The surface in question on NEQ147, a protein from the DPANN group, is a short helical stretch and the loops around it, offering a mix of hydrophobic side chains, charges and backbone groups. The binder is an antibody Fv, with its heavy and light chains each numbered sequentially rather than by an antibody scheme. All structures and effects on binding here are a model's informed guesses, not measurements.

Target sequence: MMNKQIKMIIKIKTHKRREIIDITDLVRENIKIRDGILFLFIPHTTTAITINEYEPNLIEDFYNLFERIMPTDYPYKHNLIDNNADAHLLASLFGHSIFIPVENNDLQLGTWQRVLFLEFDGPRERKIIIKHL

Starting binder: VH: EVQLQESGPSLVKPSQTLSLTCSVTGVSITEGWWNWIRKFPGNKFEYMGYIDNEGDTYYNPSLKSRISFTRDTSKNQFYLKLNSVTTEDTATYYCAIDRSPIWGAGTTVTVSS VL: DVVMTQSPVSLPVSLGDQASISCRSSQSLDENGRPASVHWFLQKPGQSPKLLIYKVKFRYSGVPDRFSGSGSGTDFTFKISRVEAEDLGVYFCFQFTRSSRTFGGGTKLEIK

Predicted complex (target, then binder):
């Protein structure tokens, strides 16, 4: 039997310039396969997706990291035409896609793993593409 | 090296359409955002709008009813049309790329009967 | 739309003087911890505009350190510490936001 790939687009709203959102439960609600791989893709140049723990102190450490490696007050050349070079660079560093194994209609995440959506140029409405492989 | 050159009529009669060409060398017009700006007598600049790398346009709201931009990627040119001109449209017209920012030398257009 | 009010309109100087030019925007240009998108250009007679300062305070490549910029919110300032003959011309502020792109009215820097 040929596997039919299921493509879904879900939308989220972000409320701050830089924001980390735990989207794990949103992703779980959109699983449409019993076994396979869930592919998540962020079709935006200023956002990223990753897997890590969603713990308040670690989240604060992430924000401090973002500013340390890509400071907002720096003479980026992209900012000749925009005000978001830091967001573009951070998005590229953290990446725009992940794969998660699915077994028995469930994401195969470790106990502390959450799916984190990283906004670097909000507030905005953002799309997440989910493909079921 | 990137170069921009404006061309078109130096004199246009009121109520007619002003048409200008920006010819680009050194980079493809699909690789940037391309602007039109004009300078009135008395040294006042007005940003007119852009055509982006995908061919989508933004126009200054004050001009939106009268202005259009197009491009020809095979000639590496982009164009301004301004309808229903008046003497208040007399200006030096510049094309520009946002990157490194580079402006053309400008072309002076007089609107007079 | 955002209006940029630039002053003075004319700035007569002697060579070696300090020059200071102001732009005020009709609304705040701050964006949640980002520096404003306010640029400063010089147009010398018979030439195209040349970028001097971008993002309020950063000198563009090759711009001498006698040029500087500062400001936030609605108030922005451009300074020349010691005016040279090559600095004469018309200076413009320019703001760039998601919804607006506008120039200040210009300041002619000229010899007394």
């Amino acid at each position: 039997m040929m596997n039919k790939q299921i493509k879904m687009i879900i939308k989220i709203k972000t409320h701050k310039r830089r924001e980390i959102i735990d989207i794990t439960d949103l992703v779980r609600e959109n699983i449409k396969i019993r076994d396979g791989i869930l592919f998540l893709f962020i079709p935006h140049t200023t956002t990223a997706i990753t897997i890590n723990e969603y713990e308040p102190n670690l989240i604060e450490d992430f924000y401090n990291l973002f500013e340390r490696i890509m400071p907002t007050d720096y003479p980026y050349k992209h900012n000749l035409i925009d005000n978001n070079a830091d967001a573009h660079l951070l998005a590229s560093l953290f990446g725009h896609s992940i794969f998660i194994p699915v077994e028995n209609n469930d994401l195969q995440l470790g106990t502390w793993q959450r799916v984190l959506f990283l906004e670097f140029d909000g507030p905005r409405e953002r799309k997440i593409i989910i493909k079921h492989l | 090296e990137v170069q921009l050159q404006e061309s078109g009529p130096s004199l246009v009669k009121p109520s007619q359409t002003l048409s200008l060409t920006c010819s680009v060398t050194g980079v493809s017009i699909t690789e940037g955002w391309w602007n039109w700006i004009r300078k009135f007598p008395g040294n006042k600049f007005e940003y007119m709008g852009y055509i982006d790398n995908e061919g989508d346009t933004y126009y200054n709201p004050s001009l939106k009813s009268r202005i259009s931009f197009t491009r020809d990627t095979s000639k590496n040119q982009f164009y301004l049309k301004l309808n229903s001109v008046t003497t208040e449209d007399t200006a030096t017209y510049y094309c520009a790329i946002d990157r490194s920012p580079i402006w053309g030398a400008g072309t002076t257009v007089t609107v007079s009967s | 739309d955002v209006v940029m009010t630039q002053s003075p309109v004319s700035l007569p100087v002697s060579l070696g003087d300090q020059a200071s030019i102001s732009c005020r925007s009709s609304q705040s240009l701050d964006e949640n911890g980002r520096p404003a998108s306010v640029h400063w250009f010089l147009q010398k007679p018979g030439q195209s505009p040349k970028l001097l300062i971008y993002k309020v305070k950063f000198r563009y490549s090759g711009v001498p350190d006698r040029f500087s910029g500062s400001g936030s919110g609605t108030d922005f300032t451009f300074k020349i510490s010691r005016v040279e003959a090559e600095d004469l011309g018309v200076y413009f502020c320019f703001q760039f936001t998601r919804s607006s792109r506008t120039f200040g009215g210009g300041t002619k820097l000229e010899i007394k």

Each trial alters the baseline, the best design so far. The starting binder has no reliable predicted pose.

Problem: Would the binder bind better or worse after light Y54K and F58V?

Solution: Worse, the prediction says. Two aromatic rings go, one in the framework and one in CDR-L2, but neither design settles on the target, so there are no contacts to explain why. The baseline stays.

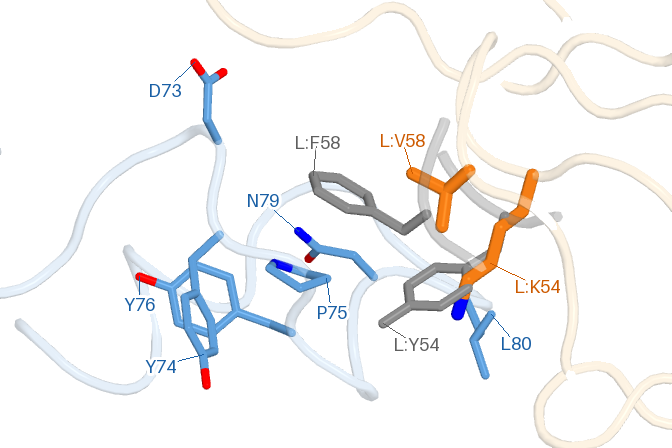
Light Y54K and F58V near target Tyr74, Pro75 and Leu80, with old side chains gray, new ones orange and target residues blue. Dashes in these pictures mark polar contacts in a single prediction; the text follows the consensus of the predictions, so the two can differ.

Problem: Does light F96Y do anything to binding at all?

Solution: Yes, it is predicted to weaken it, and is dropped. The change adds a hydroxyl to a CDR-L3 ring, but without a trustworthy pose the cause is unknown.

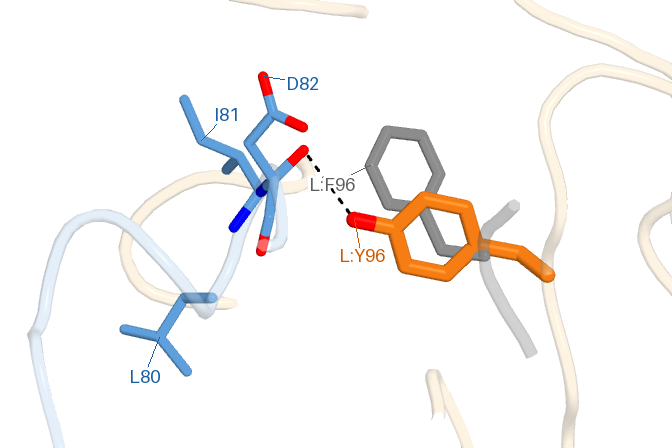
Light F96Y with target Leu80, Ile81 and Asp82.

Problem: Should we expect light Y54K alone to boost binding?

Solution: No, expect a decline. The pose remains uncertain, but trading this framework ring for a flexible, charged chain is unfavorable even without F58V. Light Tyr54 stays.

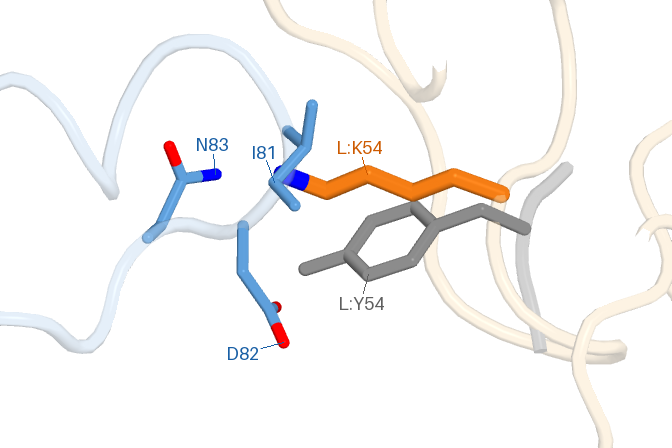
Light Y54K with target Ile81, Asp82 and Asn83, the old binder laid onto the new pose.

Problem: Which direction does affinity move with heavy D98N and light K55N?

Solution: Upward, in the model, and both changes enter the baseline. A well-defined pose now appears. Heavy Asn98, in CDR-H3, rests against target Ile81, while light Asn55, in CDR-L2, hydrogen-bonds to the target's Asn79 backbone and to its Asn83. Neutral amides plausibly tolerate burial better than the charges they replace, though neither change can claim the credit alone.

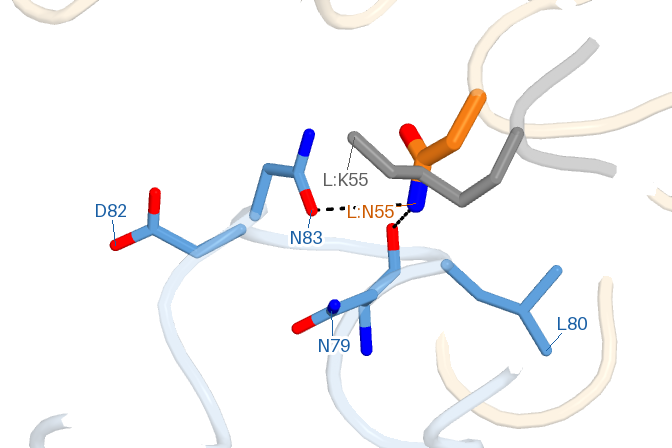
Light K55N with target Asn79, Leu80, Asp82 and Asn83.

Problem: Does the variant with heavy S100T and light F58Q still hold onto the target as well as before?

Solution: No, it is predicted to hold on far less well, and is discarded. Heavy Ser100 has no lasting contact, whereas light Phe58 lies against target Asp73, Tyr74 and Pro75. After the changes, the pose is no longer reliable. Losing that ring is the likelier cause, but the threonine may contribute.

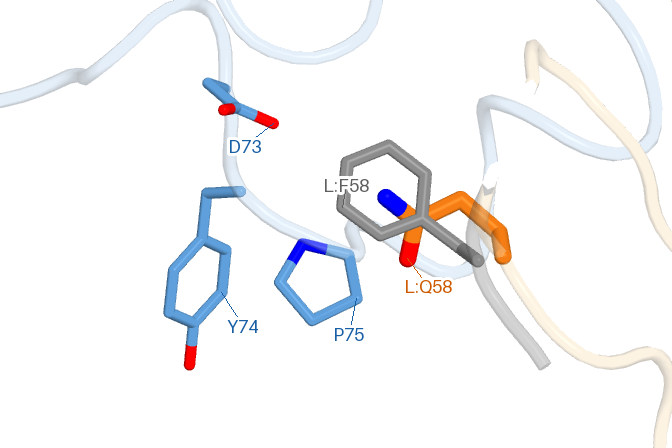
Light F58Q with target Asp73, Tyr74 and Pro75.

Problem: What is the verdict on heavy P101I: tighter, looser, or the same binding?

Solution: Tighter, as computed, so it is kept. Proline and isoleucine both sit against target Leu80, and the differences lie elsewhere. Heavy Arg99 now meets target Ile81, and light Arg34 bonds to the target's Asp121 backbone, while light Pro35 and Tyr54 each lose a hydrogen bond. Removing proline's constraint may let CDR-H3 settle differently.

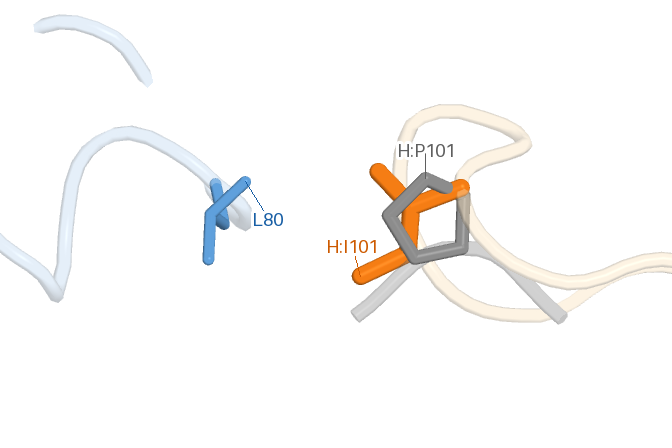
Heavy P101I with target Leu80, the old binder laid onto the new pose.

Problem: Would binding be better or worse after light Y54S?

Solution: Much worse, apparently: the model loses the pose, and the baseline stands. Light Tyr54 covers target Leu80, and serine is probably too small to do so. Since lysine also fares poorly here, the broad ring seems to matter.

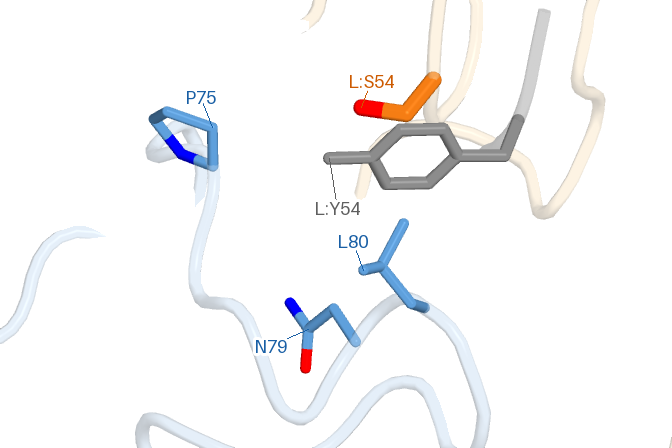
Light Y54S with target Pro75, Asn79 and Leu80.

Problem: Do light N55D and F58L do anything to binding?

Solution: Yes, they sharply weaken predicted binding and leave no dependable pose, so neither is kept. In the baseline, light Asn55 bonds to the target's Asn79 backbone and touches its Asn83, while light Phe58 lies on target Tyr74 and Pro75. Aspartate lacks the amide's hydrogen-bond donor and leucine lacks the flat ring, so either could be responsible.

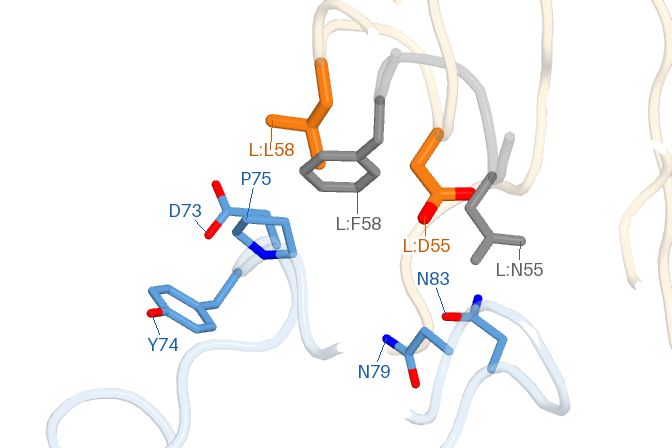
Light N55D and F58L with target Tyr74, Pro75, Asn79 and Asn83.

Problem: Should we expect light N32Y and R98L to boost binding?

Solution: Yes, a boost is predicted, and both are carried forward. In CDR-L1, Tyr32 keeps asparagine's backbone-to-backbone bond with target Arg17 and its contact with target Pro123, a residue that aromatic rings often suit. In CDR-L3, Leu98 makes no lasting contact, giving up arginine's salt bridge to target Asp121 and bonds to the target's Asp121 and Pro123 backbones. Heavy Arg99 also leaves target Ile81. However, light Arg98 sits close to target Arg124, so relief of that repulsion, the new ring, or both may outweigh the losses.

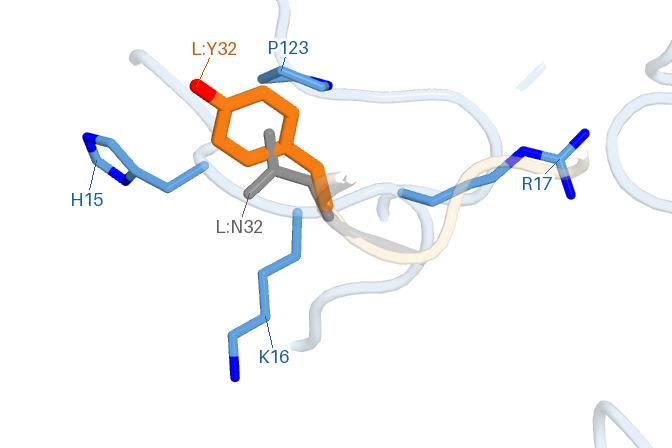
Light N32Y with target His15, Lys16, Arg17 and Pro123.

Problem: Which direction does affinity move with heavy R99V?

Solution: Nowhere much; the computed affinity stays put, as does the baseline. Arginine forms a salt bridge with target Asp82, whereas valine nestles against target Leu80 and Ile81. The hydrophobic contact appears to repay the lost charge pair.

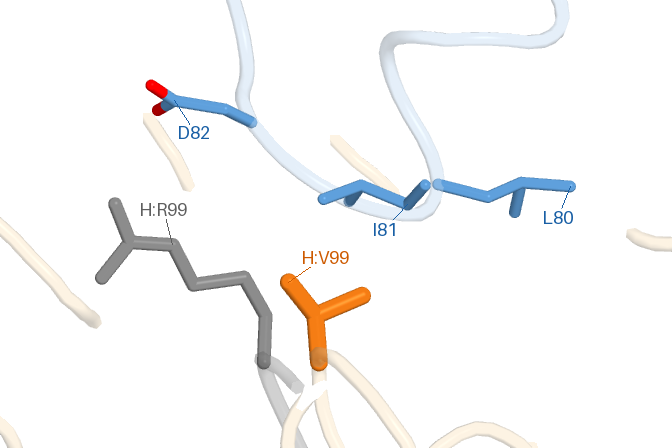
Heavy R99V with target Leu80, Ile81 and Asp82.

Problem: Does the light D30E variant hold onto the target as well as before?

Solution: Yes, and even better in the prediction, so it becomes the baseline. Neither acid makes lasting contact from this CDR-L1 position. Light Leu98 now reaches target Pro123, while light Pro35 leaves target Asn83. A shift of the loops is possible, but the contacts give no clear explanation.

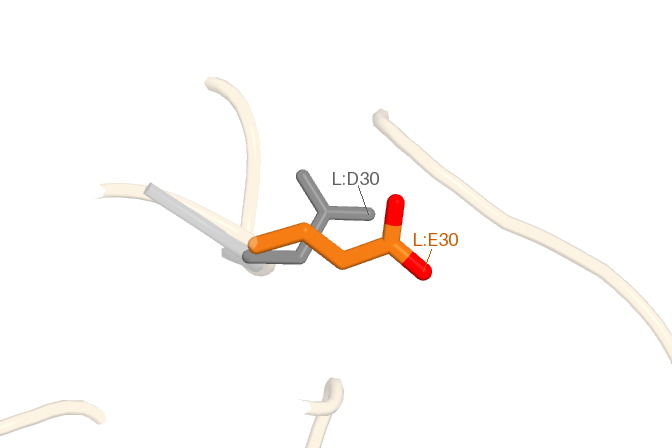
Light D30E, with no target residue close enough to be drawn.

Problem: What is the verdict on heavy R99H with light F96Y: tighter, looser, or the same?

Solution: Tighter, by the model's estimate, and both are kept. Heavy His99 preserves arginine's bond to the target's Ile81 backbone but gives up the Asp82 salt bridge. Light Tyr96 grazes target Asp82 and Asn83, where phenylalanine makes no lasting contact. Heavy Asn98 and Ile101 also regain contact with target Ile81 and Leu80, respectively, suggesting a closer fit. F96Y alone is unfavorable in the starting binder, so either its setting matters or histidine carries the gain.

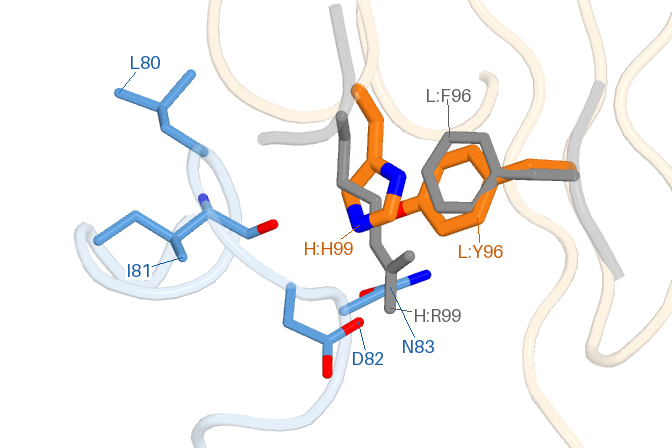
Heavy R99H and light F96Y with target Leu80, Ile81, Asp82 and Asn83.

Problem: Would binding be better or worse after light R34K?

Solution: Far worse, as modelled, and Arg34 stays in CDR-L1. Both side chains lie against target Arg17 despite the like charge, form a salt bridge with target Asp121 and bond to the target's Gly122 backbone. Only arginine also bonds to the Asp121 backbone. Its flat group with several donors seems to supply something that charge alone cannot.

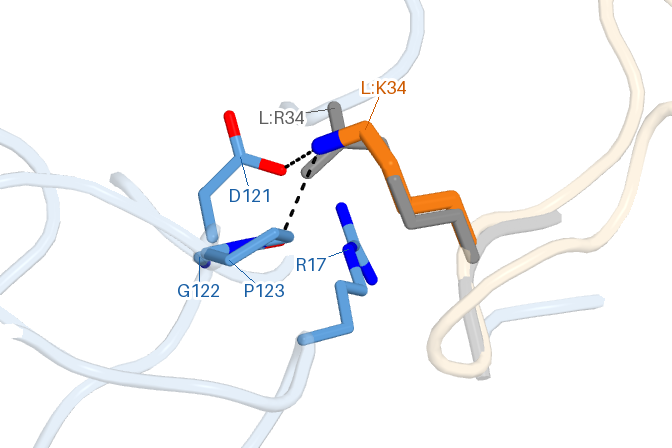
Light R34K with target Arg17, Asp121 and Gly122.

Problem: Does light Y32G do anything to binding at all?

Solution: Yes, it greatly weakens predicted binding, and is rejected. The backbone bond to target Arg17 survives, but the contact with target Pro123, which both asparagine and tyrosine make, disappears. Glycine may also leave the loop too flexible.

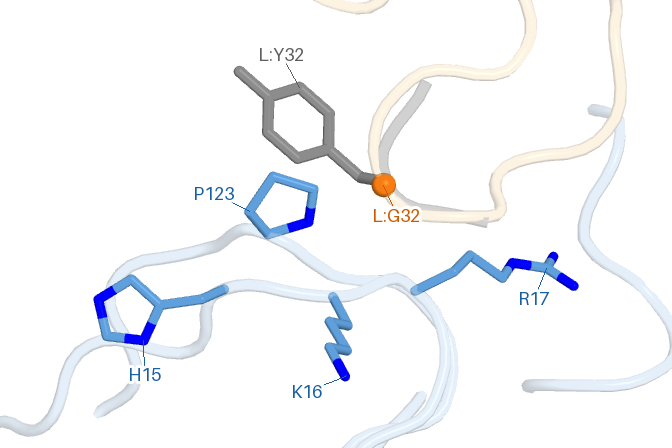
Light Y32G with target His15, Lys16, Arg17 and Pro123.

Problem: Should we expect heavy N98D and light R34Y to boost binding?

Solution: No, expect a steep decline, which leaves the baseline unchanged. Heavy Asp98 still touches target Ile81, but puts a charge beside that hydrophobic residue. Light Tyr34 keeps the contact with target Arg17 and the bonds to the Asp121 and Gly122 backbones, yet replaces the Asp121 salt bridge with a neutral hydrogen bond. Light Ala36 also loses its backbone bond to target Asn83. Either change could account for the drop.

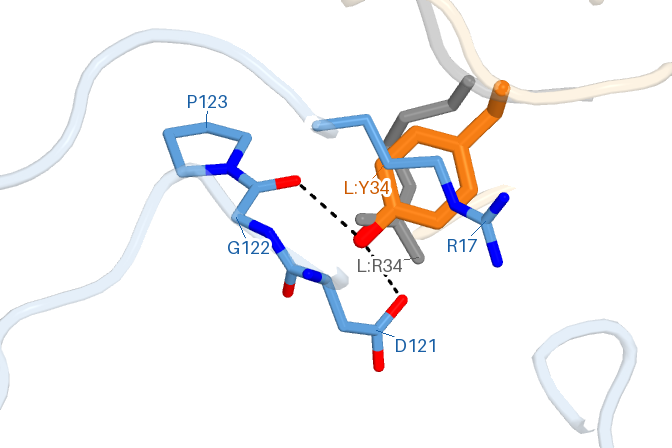
Light R34Y with target Arg17, Asp121 and Gly122.

Problem: Which direction does affinity move with heavy I101T?

Solution: It stays about level in the prediction, so Ile101 remains. Threonine only brushes target Leu80, where isoleucine sits firmly, while heavy His99 gains a bond to target Asp82. That bond may compensate, or replacing proline may matter more here than hydrophobic bulk.

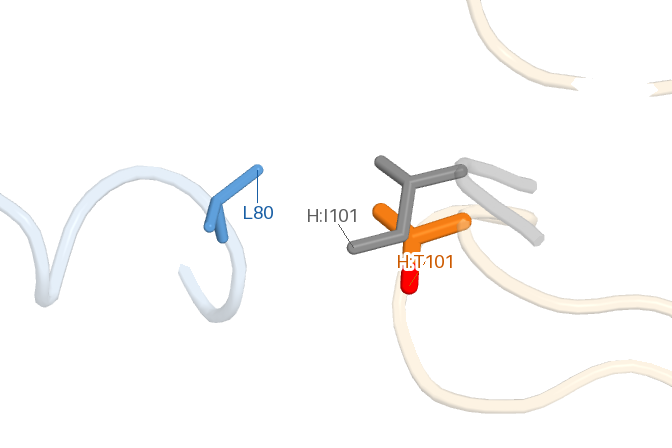
Heavy I101T with target Leu80.

Problem: Does the heavy N98Y variant hold onto the target as well as before?

Solution: Yes, about as well, the model suggests, and Asn98 is retained. Both residues rest on target Ile81. With tyrosine, heavy Trp33 also reaches target Ile81, heavy His99 bonds to target Asp82, and light Tyr54 touches target Asn79. These added contacts bring no clear predicted gain.

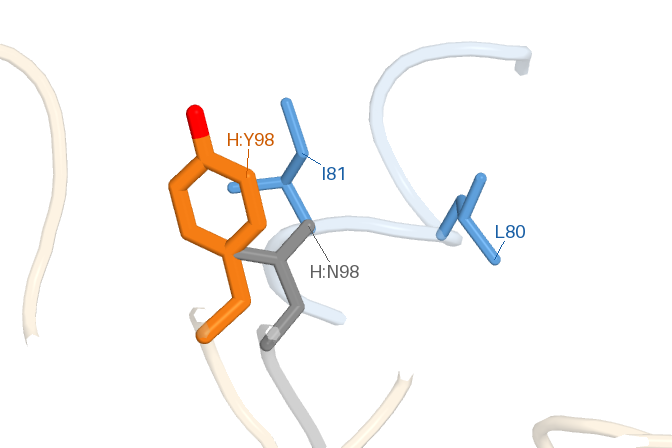
Heavy N98Y with target Leu80 and Ile81.

The best design overall carries heavy D98N, R99H and P101I with light D30E, N32Y, K55N, F96Y and R98L. It has a confidently modelled interface and is predicted to bind far better than the start.

Final binder: VH: EVQLQESGPSLVKPSQTLSLTCSVTGVSITEGWWNWIRKFPGNKFEYMGYIDNEGDTYYNPSLKSRISFTRDTSKNQFYLKLNSVTTEDTATYYCAINHSIIWGAGTTVTVSS VL: DVVMTQSPVSLPVSLGDQASISCRSSQSLEEYGRPASVHWFLQKPGQSPKLLIYNVKFRYSGVPDRFSGSGSGTDFTFKISRVEAEDLGVYFCFQYTLSSRTFGGGTKLEIK

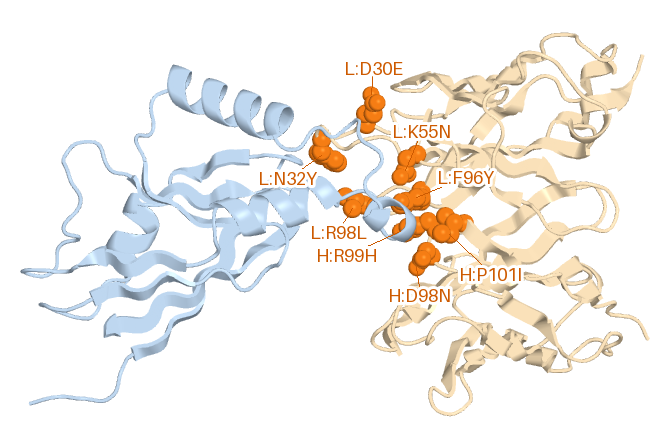
The whole final complex, with the target pale blue, the binder pale orange and side chains that differ from the start as orange spheres.

What, then, does this target want? Around its helical Leu80 and Ile81, the predictions favor an aromatic ring at light 54, with light Tyr60 and heavy Ile101 also covering Leu80. CDR-H3 allows some choice: neutral asparagine or tyrosine at heavy 98, isoleucine or threonine at 101, and at 99 a backbone-bonding histidine, adopted together with light Tyr96. A salt bridge to target Asp82 appears dispensable.

Nearby, they favor an amide at light 55 for target Asn79 and Asn83, with light Ala36 and Ser37 also bonding to Asn83. Light Phe58 covers target Tyr74 and Pro75, and light Lys57 pairs with target Asp73. At the target's Arg17 and Asp121 to Pro123, they favor arginine at light 34, with tyrosine at light 32 and leucine at light 98 against Pro123.

The predictions argue against lysine at light 34, glycine at light 32, and serine or lysine at light 54. Less certainly, because these are tested only in combination, they also disfavor losing the ring at light 58 or placing a charge at light 55 or heavy 98.